Target sequence: MTFNLQATRDVVEIITGGWRAQALYTAVKLGLPDHVEAGRTTRSELAESAGVNEEGIQRLMRLLVAMGVFEGNGSTGYRNTEVSAALLDGPSPCATCACSTARSSTPPGDTPTTP

Starting antibody Fv: VH: EVKLEESGGGLVQPGGSMKLSCAASGFTFSIKDFDWVRQSPEKGLEWVAEIYAPDDGSAIHYAESVKGRFTVSRDDSKSSVYLQMNSLRAEDTGIYYCSGNDEKYWGQGTLVTVSA VL: QVVLTQSPGIMSASPGEKVTITCSASSSVERLYWFQQKPGTSPKLWIYSASNLRSGVPARFRGSGSGTSYSLTISRMEAEDAATYYCQQRYRGLRTFGGGTKLEIK

Modelled complex:
């Protein structure tokens, strides 16, 4: 039985791709890019407008900022990037695609409403 | 239930110092921003200072009228916010509110009177 | 520094009457908020980011505007709406309140 660090990293990257897709799905499901575009940008404003608790928003947005989906922070407000702007509801095929991919390939699990 | 409770107000002479405290409960203190707002009959509501959550860099901002004289701080282990007021002037008289979580929650206020 | 001018300073309205309170900024503002305050109580956040009602605010309230001109509208005045209303702007951590509009019921 041979341990291979590169193969292990490759497996971890495949597995964590599912969790990153799930985070993106949750952002689209909660309408976070649309809330940010409409000027609801702080942690408390997003929590109120999305109907979820602030601790959940904090955790989700930290992950999405680390993934490059959003910029900023909960105090001064988050901003859309080109990535999250591609997920704006209605005219964006990327928002539809992100939801379809996450539902079919990622186990349900993480929501910002559960700390 | 969220509660903010200010304390430390009272009468002080011009040029004097005073420290206000704001005790917070009912939410996760470490991820909240806080600010101080004062109110007088002459000026209405006037924002004084703010302090951000540590995860957001603990940035501090002051109104121009109080820069260099007032210092805001927080102690997350005590779930408390403080306002140190030095070189007090008559125009600093008013009710001082602690406000938190993007100004969604407000305390009852504490009266500060600066008079000879 | 941005100056917010509220108009009118004081007004009265009969029950059921439409009420409009305005907030004018000396320069374009990034984010505009409204607060309600009743005598003997602390202010309450009422409308955030120009047009979003805080949870629990009655649907008869509406916020609108952009740039330098903002308004708070009550479609049908009720006795409980009598209060002083303040607009607030935020810019990079700095905050400025308007002078307030005292709304009384006839």
């Amino acid at each position: 039985m041979t341990f291979n660090l590169q193969a292990t990293r490759d497996v971890v990257e495949i597995i964590t791709g599912g969790w990153r897709a799930q985070a993106l799905y949750t952002a689209v499901k909660l309408g976070l890019p649309d809330h940010v575009e409409a000027g609801r940008t702080t942690r408390s404003e997003l929590a109120e407008s999305a109907g979820v608790n602030e601790e959940g928003i904090q955790r989700l947005m930290r992950l999405l900022v680390a993934m490059g989906v959003f910029e900023g922070n909960g105090s001064t407000g988050y901003r859309n990037t080109e990535v999250s702007a591609a997920l704006l509801d209605g005219p964006s095929p990327c928002a539809t695609c992100a939801c379809s991919t996450a539902r079919s390939s990622t186990p349900p699990g993480d929501t910002p409403t559960t700390p | 239930e969220v509660k903010l409770e200010e304390s430390g107000g009272g009468l002080v002479q011009p040029g004097g110092s005073m420290k206000l405290s704001c005790a917070a409960s009912g939410f996760t203190f470490s991820i909240k921003d806080f600010d101080w707002v004062r109110q007088s009959p002459e000026k209405g509501l006037e924002w004084v200072a703010e302090i951000y959550a540590p995860d957001d860099g603990s940035a501090i901002h002051y109104a121009e009228s109080v820069k260099g004289r007032f210092t805001v701080s927080r102690d997350d282990s005590k779930s408390s916010v403080y306002l140190q007021m030095n070189s007090l002037r008559a125009e600093d008289t008013g009710i001082y509110y602690c406000s938190g979580n993007d100004e969604k929650y407000w305390g009852q206020g504490t009266l500060v009177t600066v008079s000879a | 520094q941005v100056v917010l001018t509220q108009s009118p300073g004081i007004m009265s309205a009969s029950p059921g009457e439409k009420v409009t309170i305005t907030c004018s900024a000396s320069s374009s503002v990034e984010r505009l908020y409204w607060f309600q305050q009743k005598p003997g109580t602390s202010p309450k956040l009422w409308i955030y980011s120009a047009s979003n009602l805080r949870s629990g605010v009655p649907a008869r309230f509406r916020g609108s505007g952009s740039g330098t001109s903002y308004s708070l509208t009550i479609s049908r005045m009720e006795a409980e709406d009598a209060a002083t209303y303040y607009c607030q702007q935020r810019y990079r951590g700095l905050r400025t309140f308007g002078g307030g509009t005292k709304l009384e019921i006839k």

The target is an actinomycete protein containing a plant O-methyltransferase dimerisation domain. The site combines helical residues (R43 to E45, E48, S49, E54, E55, Q58 and R62) with two loop stretches, G39 to T42 and N73 to T76. H: and L: mark the antibody's heavy and light chains, each numbered sequentially, and residues without a prefix belong to the target.

All structures, and all verdicts on whether binding rises, falls or holds, come from computation rather than experiment. Each step mutates the parent sequence, the best design so far. At the outset, the parent cannot be placed reliably on the target.

## Step 1: CDR-L2

What does L:R54->K do?

Result: The variant is inferior by the score and is dropped. The mutation keeps the positive charge, and neither version has a reliable placement, so contacts cannot explain the difference.

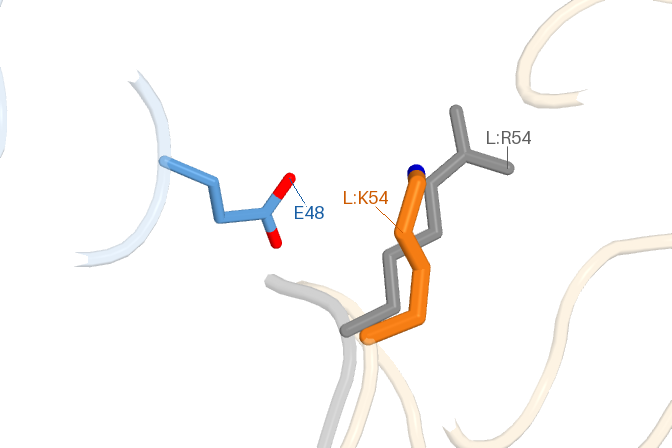
L:R54->K near E48, with the old side chain in gray, the new in orange and target residues in blue. In every panel, a dashed line is a polar contact in that particular model; the discussion ignores those that don't recur across predictions.

## Step 2: CDR-H3

How does H:N101->S fare?

Result: The modelled interface improves greatly, and this becomes the parent sequence. The complex now has a well-defined arrangement, in which H:S101 hydrogen-bonds to E54 and, through its backbone, to S44. Serine is shorter than asparagine yet still polar, which may let the loop settle against these helical residues.

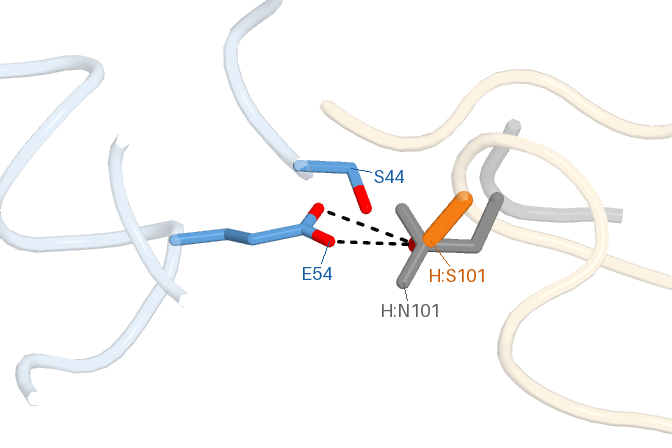
H:N101->S beside S44 and E54.

## Step 3: CDR-H3 and CDR-L3

What follows from H:S101->A + L:R90->K?

Result: A predicted loss, so the parent stays. Alanine retains the backbone bond to S44 but has no hydroxyl for E54, while lysine gives up the bond L:R90 made to the S75 backbone. The H:K32 salt bridge to E54, H:D102 packing against S44 and the L:R31 bond to the T76 backbone also go. Either mutation could be responsible.

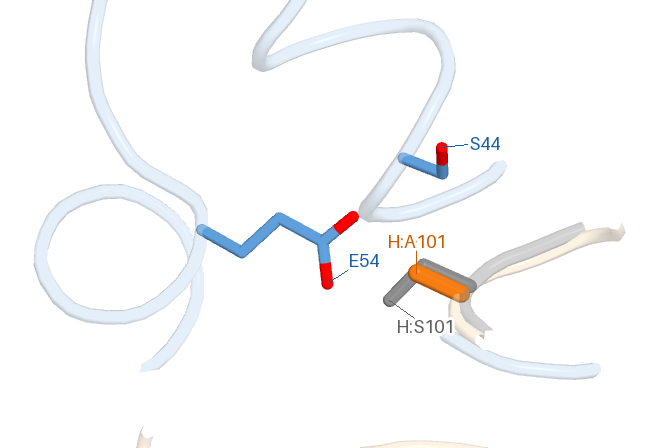
H:S101->A beside S44 and E54.

## Step 4: CDR-H1 and CDR-L1

What is the effect of H:F27->H + L:Y33->R?

Result: The modelled interface deteriorates sharply, and both are discarded. In the parent, H:F27 only grazes E55 and L:Y33 hydrogen-bonds to E45. Arginine might seem a natural partner for that glutamate, but the variant has no dependable placement, leaving the cause unresolved.

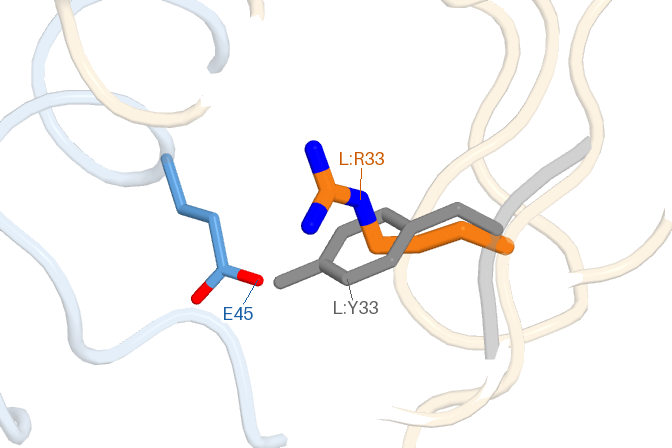
L:Y33->R near E45, with the variant laid onto the earlier design's pose.

## Step 5: CDR-H1

How does H:F27->S + H:I31->L compare with the parent?

Result: It is inferior by the score and is not kept. H:S27 loses the faint touch on E55. H:L31 preserves the backbone bond to R43 and packing against E55, but no longer rests on E54 or Q58. H:T28 also loses its hydrogen bonds and packing with E55, suggesting that one or both mutations shift the loop.

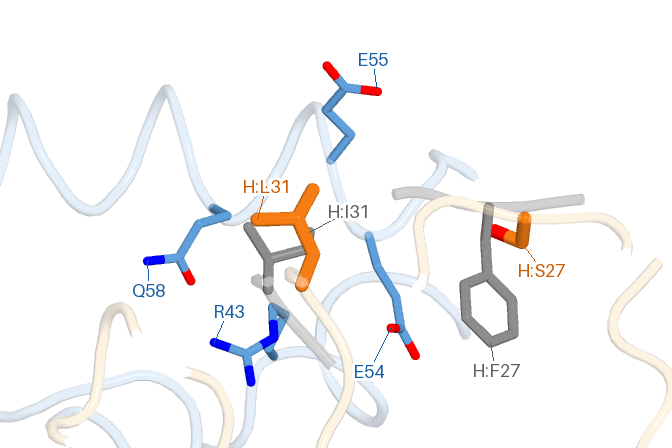
H:I31->L and H:F27->S with R43, E54, E55 and Q58.

## Step 6: CDR-H2 and CDR-L2

What happens with H:A53->W + L:S49->K?

Result: The predicted loss is large, and the parent stands. H:A53 lay lightly against R43 and S75, and L:S49 hydrogen-bonded to the G39 backbone. The variant cannot be positioned with confidence. Both replacements are much bigger, so crowding at either site is plausible.

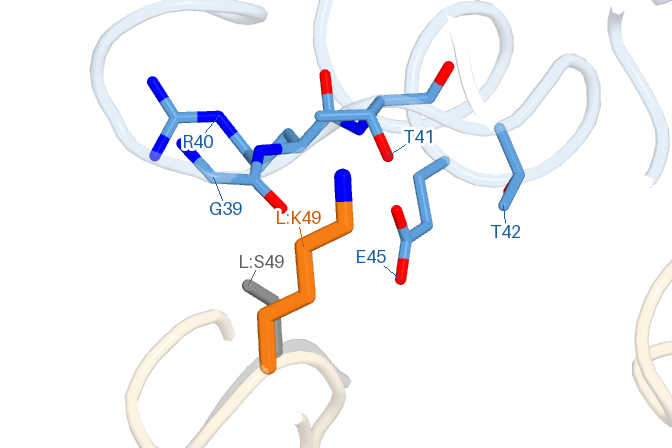
L:S49->K near G39 to T42 and E45, with the variant laid onto the earlier design's pose.

## Step 7: CDR-H2 and CDR-L2

What comes of H:D55->I + L:S49->D?

Result: The variant is far inferior by the score and is rejected. H:D55 trades its salt bridge with R62 for isoleucine packing against Q58 and R62. L:D49 lies against G39 without serine's hydrogen bond, and L:R31 switches from the T76 backbone to that of G39. Packing seems a poor substitute for the two polar links, though their shares cannot be separated.

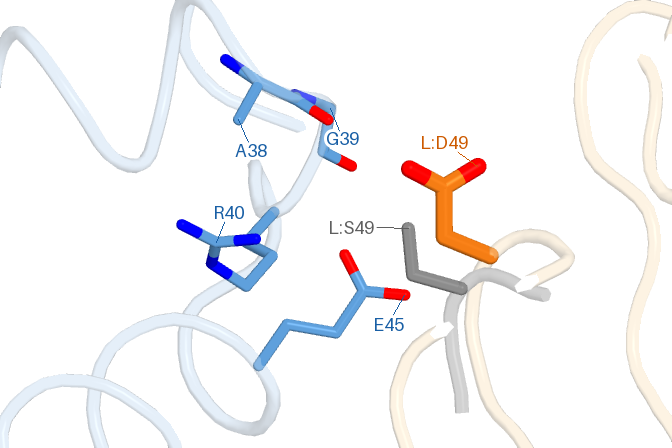
L:S49->D beside A38, G39, R40 and E45.

## Step 8: CDR-H2

What does H:Y52->F do?

Result: The modelled interface is essentially unchanged, and the parent is retained. Phenylalanine packs against S75 and T76 as tyrosine did, although L:R31 loses its bond to the T76 backbone. The tyrosine hydroxyl appears dispensable.

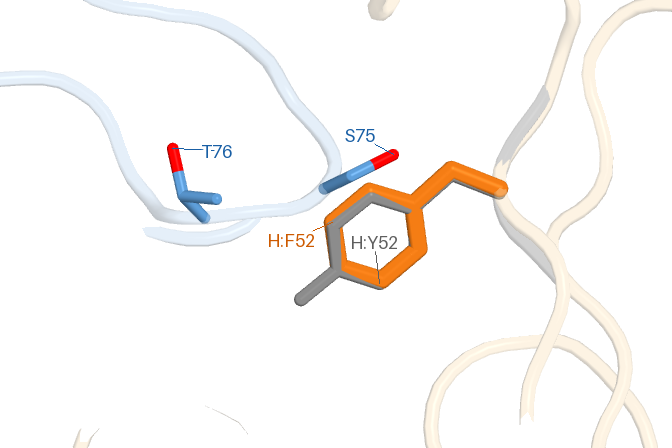
H:Y52->F beside S75 and T76.

## Step 9: CDR-H2 and CDR-L3

How does H:Y52->H + L:R90->D fare?

Result: A large predicted loss rules out the pair. The parent's H:Y52 packed against S75 and T76 and its L:R90 bonded to the S75 backbone, whereas the variant has no reliable placement. Aspartate reverses arginine's charge and cannot donate that bond, which may matter, but histidine could also contribute.

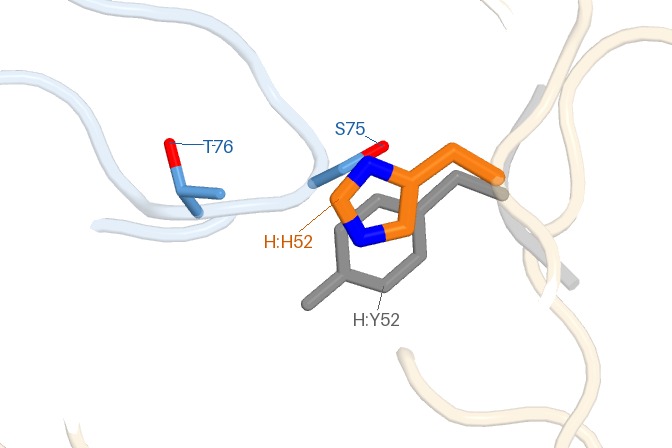
H:Y52->H beside S75 and T76.

## Step 10: CDR-H2 and CDR-L2

What follows from H:Y52->Q + L:N52->S?

Result: The variant is superior by the score and becomes the parent sequence. H:Q52 packs against S75 but no longer T76, and L:S52 keeps the hydrogen bond to R40 while shedding asparagine's packing. Elsewhere, H:K104 gains a bond to the S44 backbone, L:Y33 packs against E45, and L:S49 bonds to E45 instead of G39. L:R31 releases T76. The two smaller side chains may let the antibody sit more closely on the helix, but neither can be credited alone.

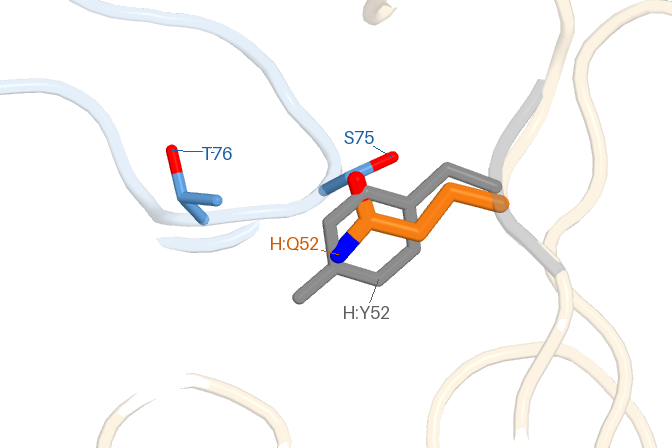
H:Y52->Q beside S75 and T76.

## Step 11: CDR-H2

What is the effect of H:Q52->N + H:D56->K?

Result: The modelled interface deteriorates severely, so neither is kept. Besides the packing of H:Q52 against S75, the parent has a rich network at H:D56: a salt bridge to R43, packing against N73 and S75, and hydrogen bonds to the side chain and backbone of S75. The variant finds no convincing placement. A positive charge facing R43 is the likelier cause, though the shortened H:52 may add to it.

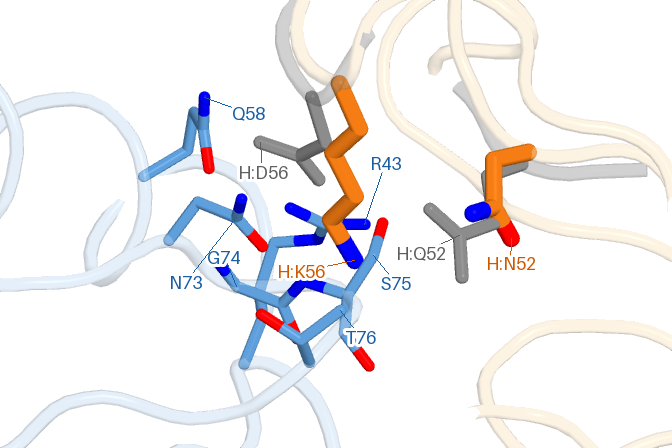
H:D56->K and H:Q52->N near R43, Q58 and N73 to T76, with the variant laid onto the earlier design's pose.

## Step 12: CDR-H3

How does H:S101->I + H:Y105->F compare with the parent?

Result: It is far inferior by the score and is set aside. Isoleucine merely brushes S44 and E54, without serine's hydrogen bond to E54, and H:F105 loses tyrosine's slight contact with that residue. L:S49 regains G39, but H:T28, H:I31 and H:K32 each lose a contact, with E55, Q58 and E54 respectively. Together with steps 2 and 3, this suggests that H:101 suits a small hydroxyl side chain.

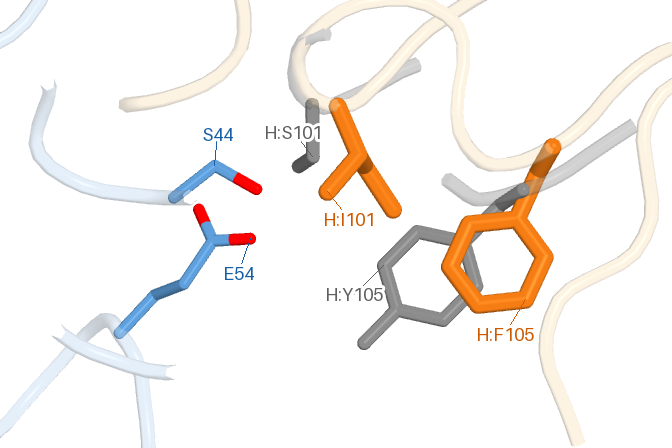
H:S101->I and H:Y105->F with S44 and E54.

## Step 13: CDR-H2

What happens with H:A53->D?

Result: The prediction is a loss, and alanine stays. Where alanine only skimmed R43 and S75, aspartate forms a salt bridge with R43, and H:D55 adds packing against R62. These contacts do not explain the outcome. Possibly another acid near H:D55 and H:D56 costs more in repulsion and lost hydration than the bridge returns.

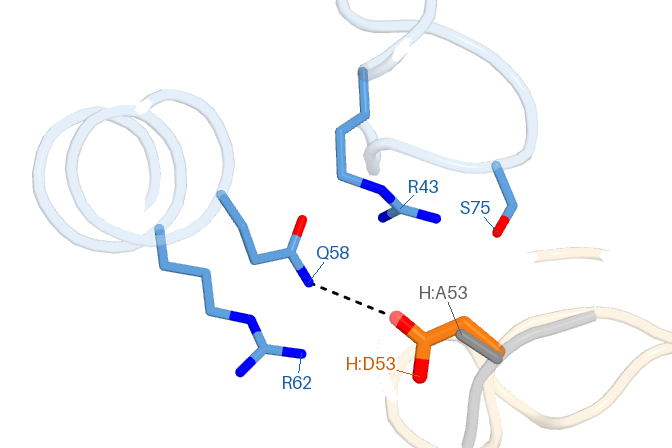
H:A53->D with R43, Q58, R62 and S75.

## Step 14: CDR-H2 and CDR-L1

What comes of H:A53->I + L:R31->K?

Result: A predicted gain, and both mutations enter the parent sequence. H:I53 makes only light contact, now with Q58 as well as R43 and S75. L:K31 keeps arginine's hydrogen bond to T41 and salt bridge to E45, adding packing against E45 and a bond to the G39 backbone. The slimmer lysine tip may fit this corner better, although the two mutations are not tested separately.

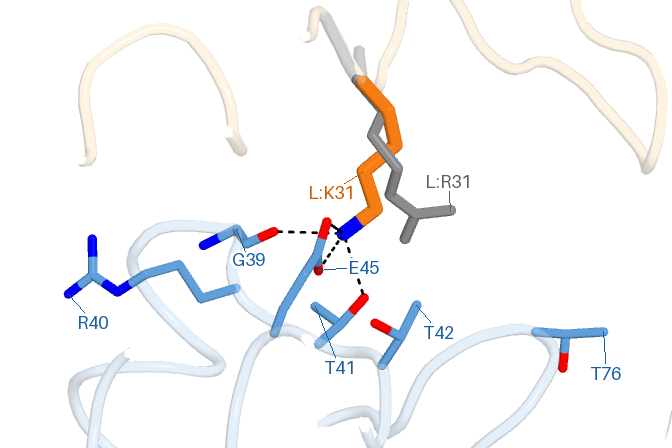
L:R31->K with G39 to T42, E45 and T76.

## Step 15: CDR-L1

What does L:L32->F do?

Result: The score is about level, and the parent is retained. Neither side chain makes lasting contact with the target, which probably explains the tolerance. Neighbouring L:Y33 loses its packing against E45 at little apparent cost.

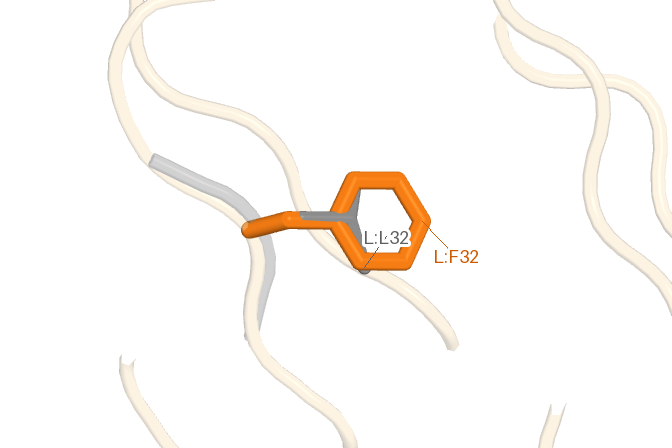
L:L32->F, with no target residue close enough to be drawn.

## Step 16: CDR-H3 and the light framework

How does H:D102->S + L:Y48->H fare?

Result: The modelled interface deteriorates markedly, and the pair is dropped. Serine removes a negative charge close to E45, but also the hydrogen bonds of H:D102 to T42 and S44. Histidine still packs against R40 and E45 but loses tyrosine's packing against E48 and S49 and its bond to the S49 backbone. H:T28, H:K32 and H:K104 lose polar links too, and new contacts from H:I53, H:D56 and H:S101 do not compensate. Both replacements may simply be too short.

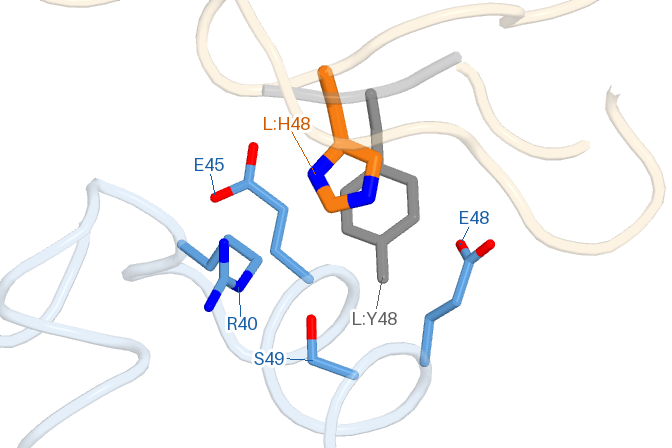
L:Y48->H with R40, E45, E48 and S49.

## Step 17: CDR-H1 and CDR-L2

What follows from H:F27->H + L:S49->D?

Result: The predicted loss is large, so the parent stands. H:F27 had a marginal contact with E55 and L:S49 a bond to the G39 backbone, while the variant cannot be reliably placed. Each mutation appeared in an earlier large loss, always with a partner, so either may be harmful. Aspartate could be repelled by E45, and phenylalanine may support the shape of its loop.

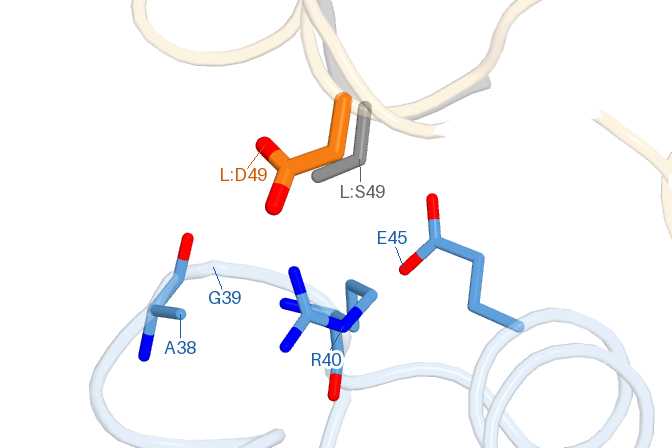
L:S49->D near A38, G39, R40 and E45, with the variant laid onto the earlier design's pose.

## The final design

The best design comes from step 14 and carries H:Y52->Q + H:A53->I + H:N101->S + L:R31->K + L:N52->S. It is far superior to the start by the score, and its interface is confidently predicted.

Final sequence: VH: EVKLEESGGGLVQPGGSMKLSCAASGFTFSIKDFDWVRQSPEKGLEWVAEIQIPDDGSAIHYAESVKGRFTVSRDDSKSSVYLQMNSLRAEDTGIYYCSGSDEKYWGQGTLVTVSA VL: QVVLTQSPGIMSASPGEKVTITCSASSSVEKLYWFQQKPGTSPKLWIYSASSLRSGVPARFRGSGSGTSYSLTISRMEAEDAATYYCQQRYRGLRTFGGGTKLEIK

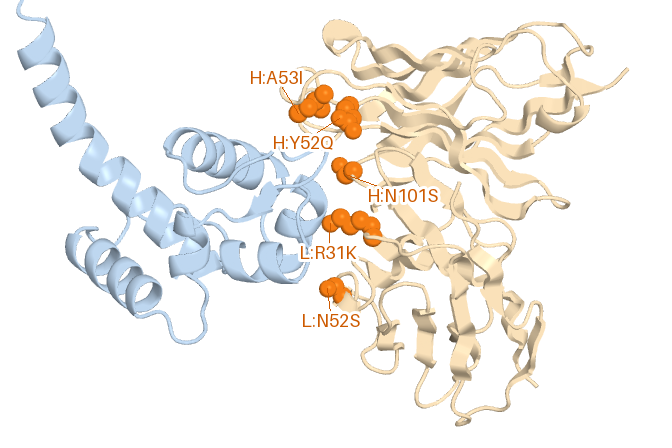
The whole final complex, with the target in pale blue, the binder in pale orange and side chains that differ from the start as orange spheres.

## What this target wants

The predictions favor matching charges across the site. H:K32, H:K104 and L:K31 meet the acidic E45, E48, E54 and E55, while H:D33 and H:D56 meet R43 and H:D55 meets R62. The clearest single lesson is serine at H:101, a small donor for E54.

Around these, the models favor H:T28 and H:I31 against E55, H:D102 bonding to T42 and S44, and tyrosines at L:33 and L:48 against the E45 helix. Serines at L:49 and L:52 serve G39 and R40. H:52 accepts an aromatic ring or glutamine against S75, and H:53 accepts a modest nonpolar side chain.

The predictions argue against adding an acid at H:53, even though it forms a salt bridge. On the weaker evidence of paired mutations, they also disfavor charge at L:49, tryptophan at H:53, a nonpolar H:101, replacing H:F27 or L:R90, and giving up the aspartates at H:55, H:56 and H:102.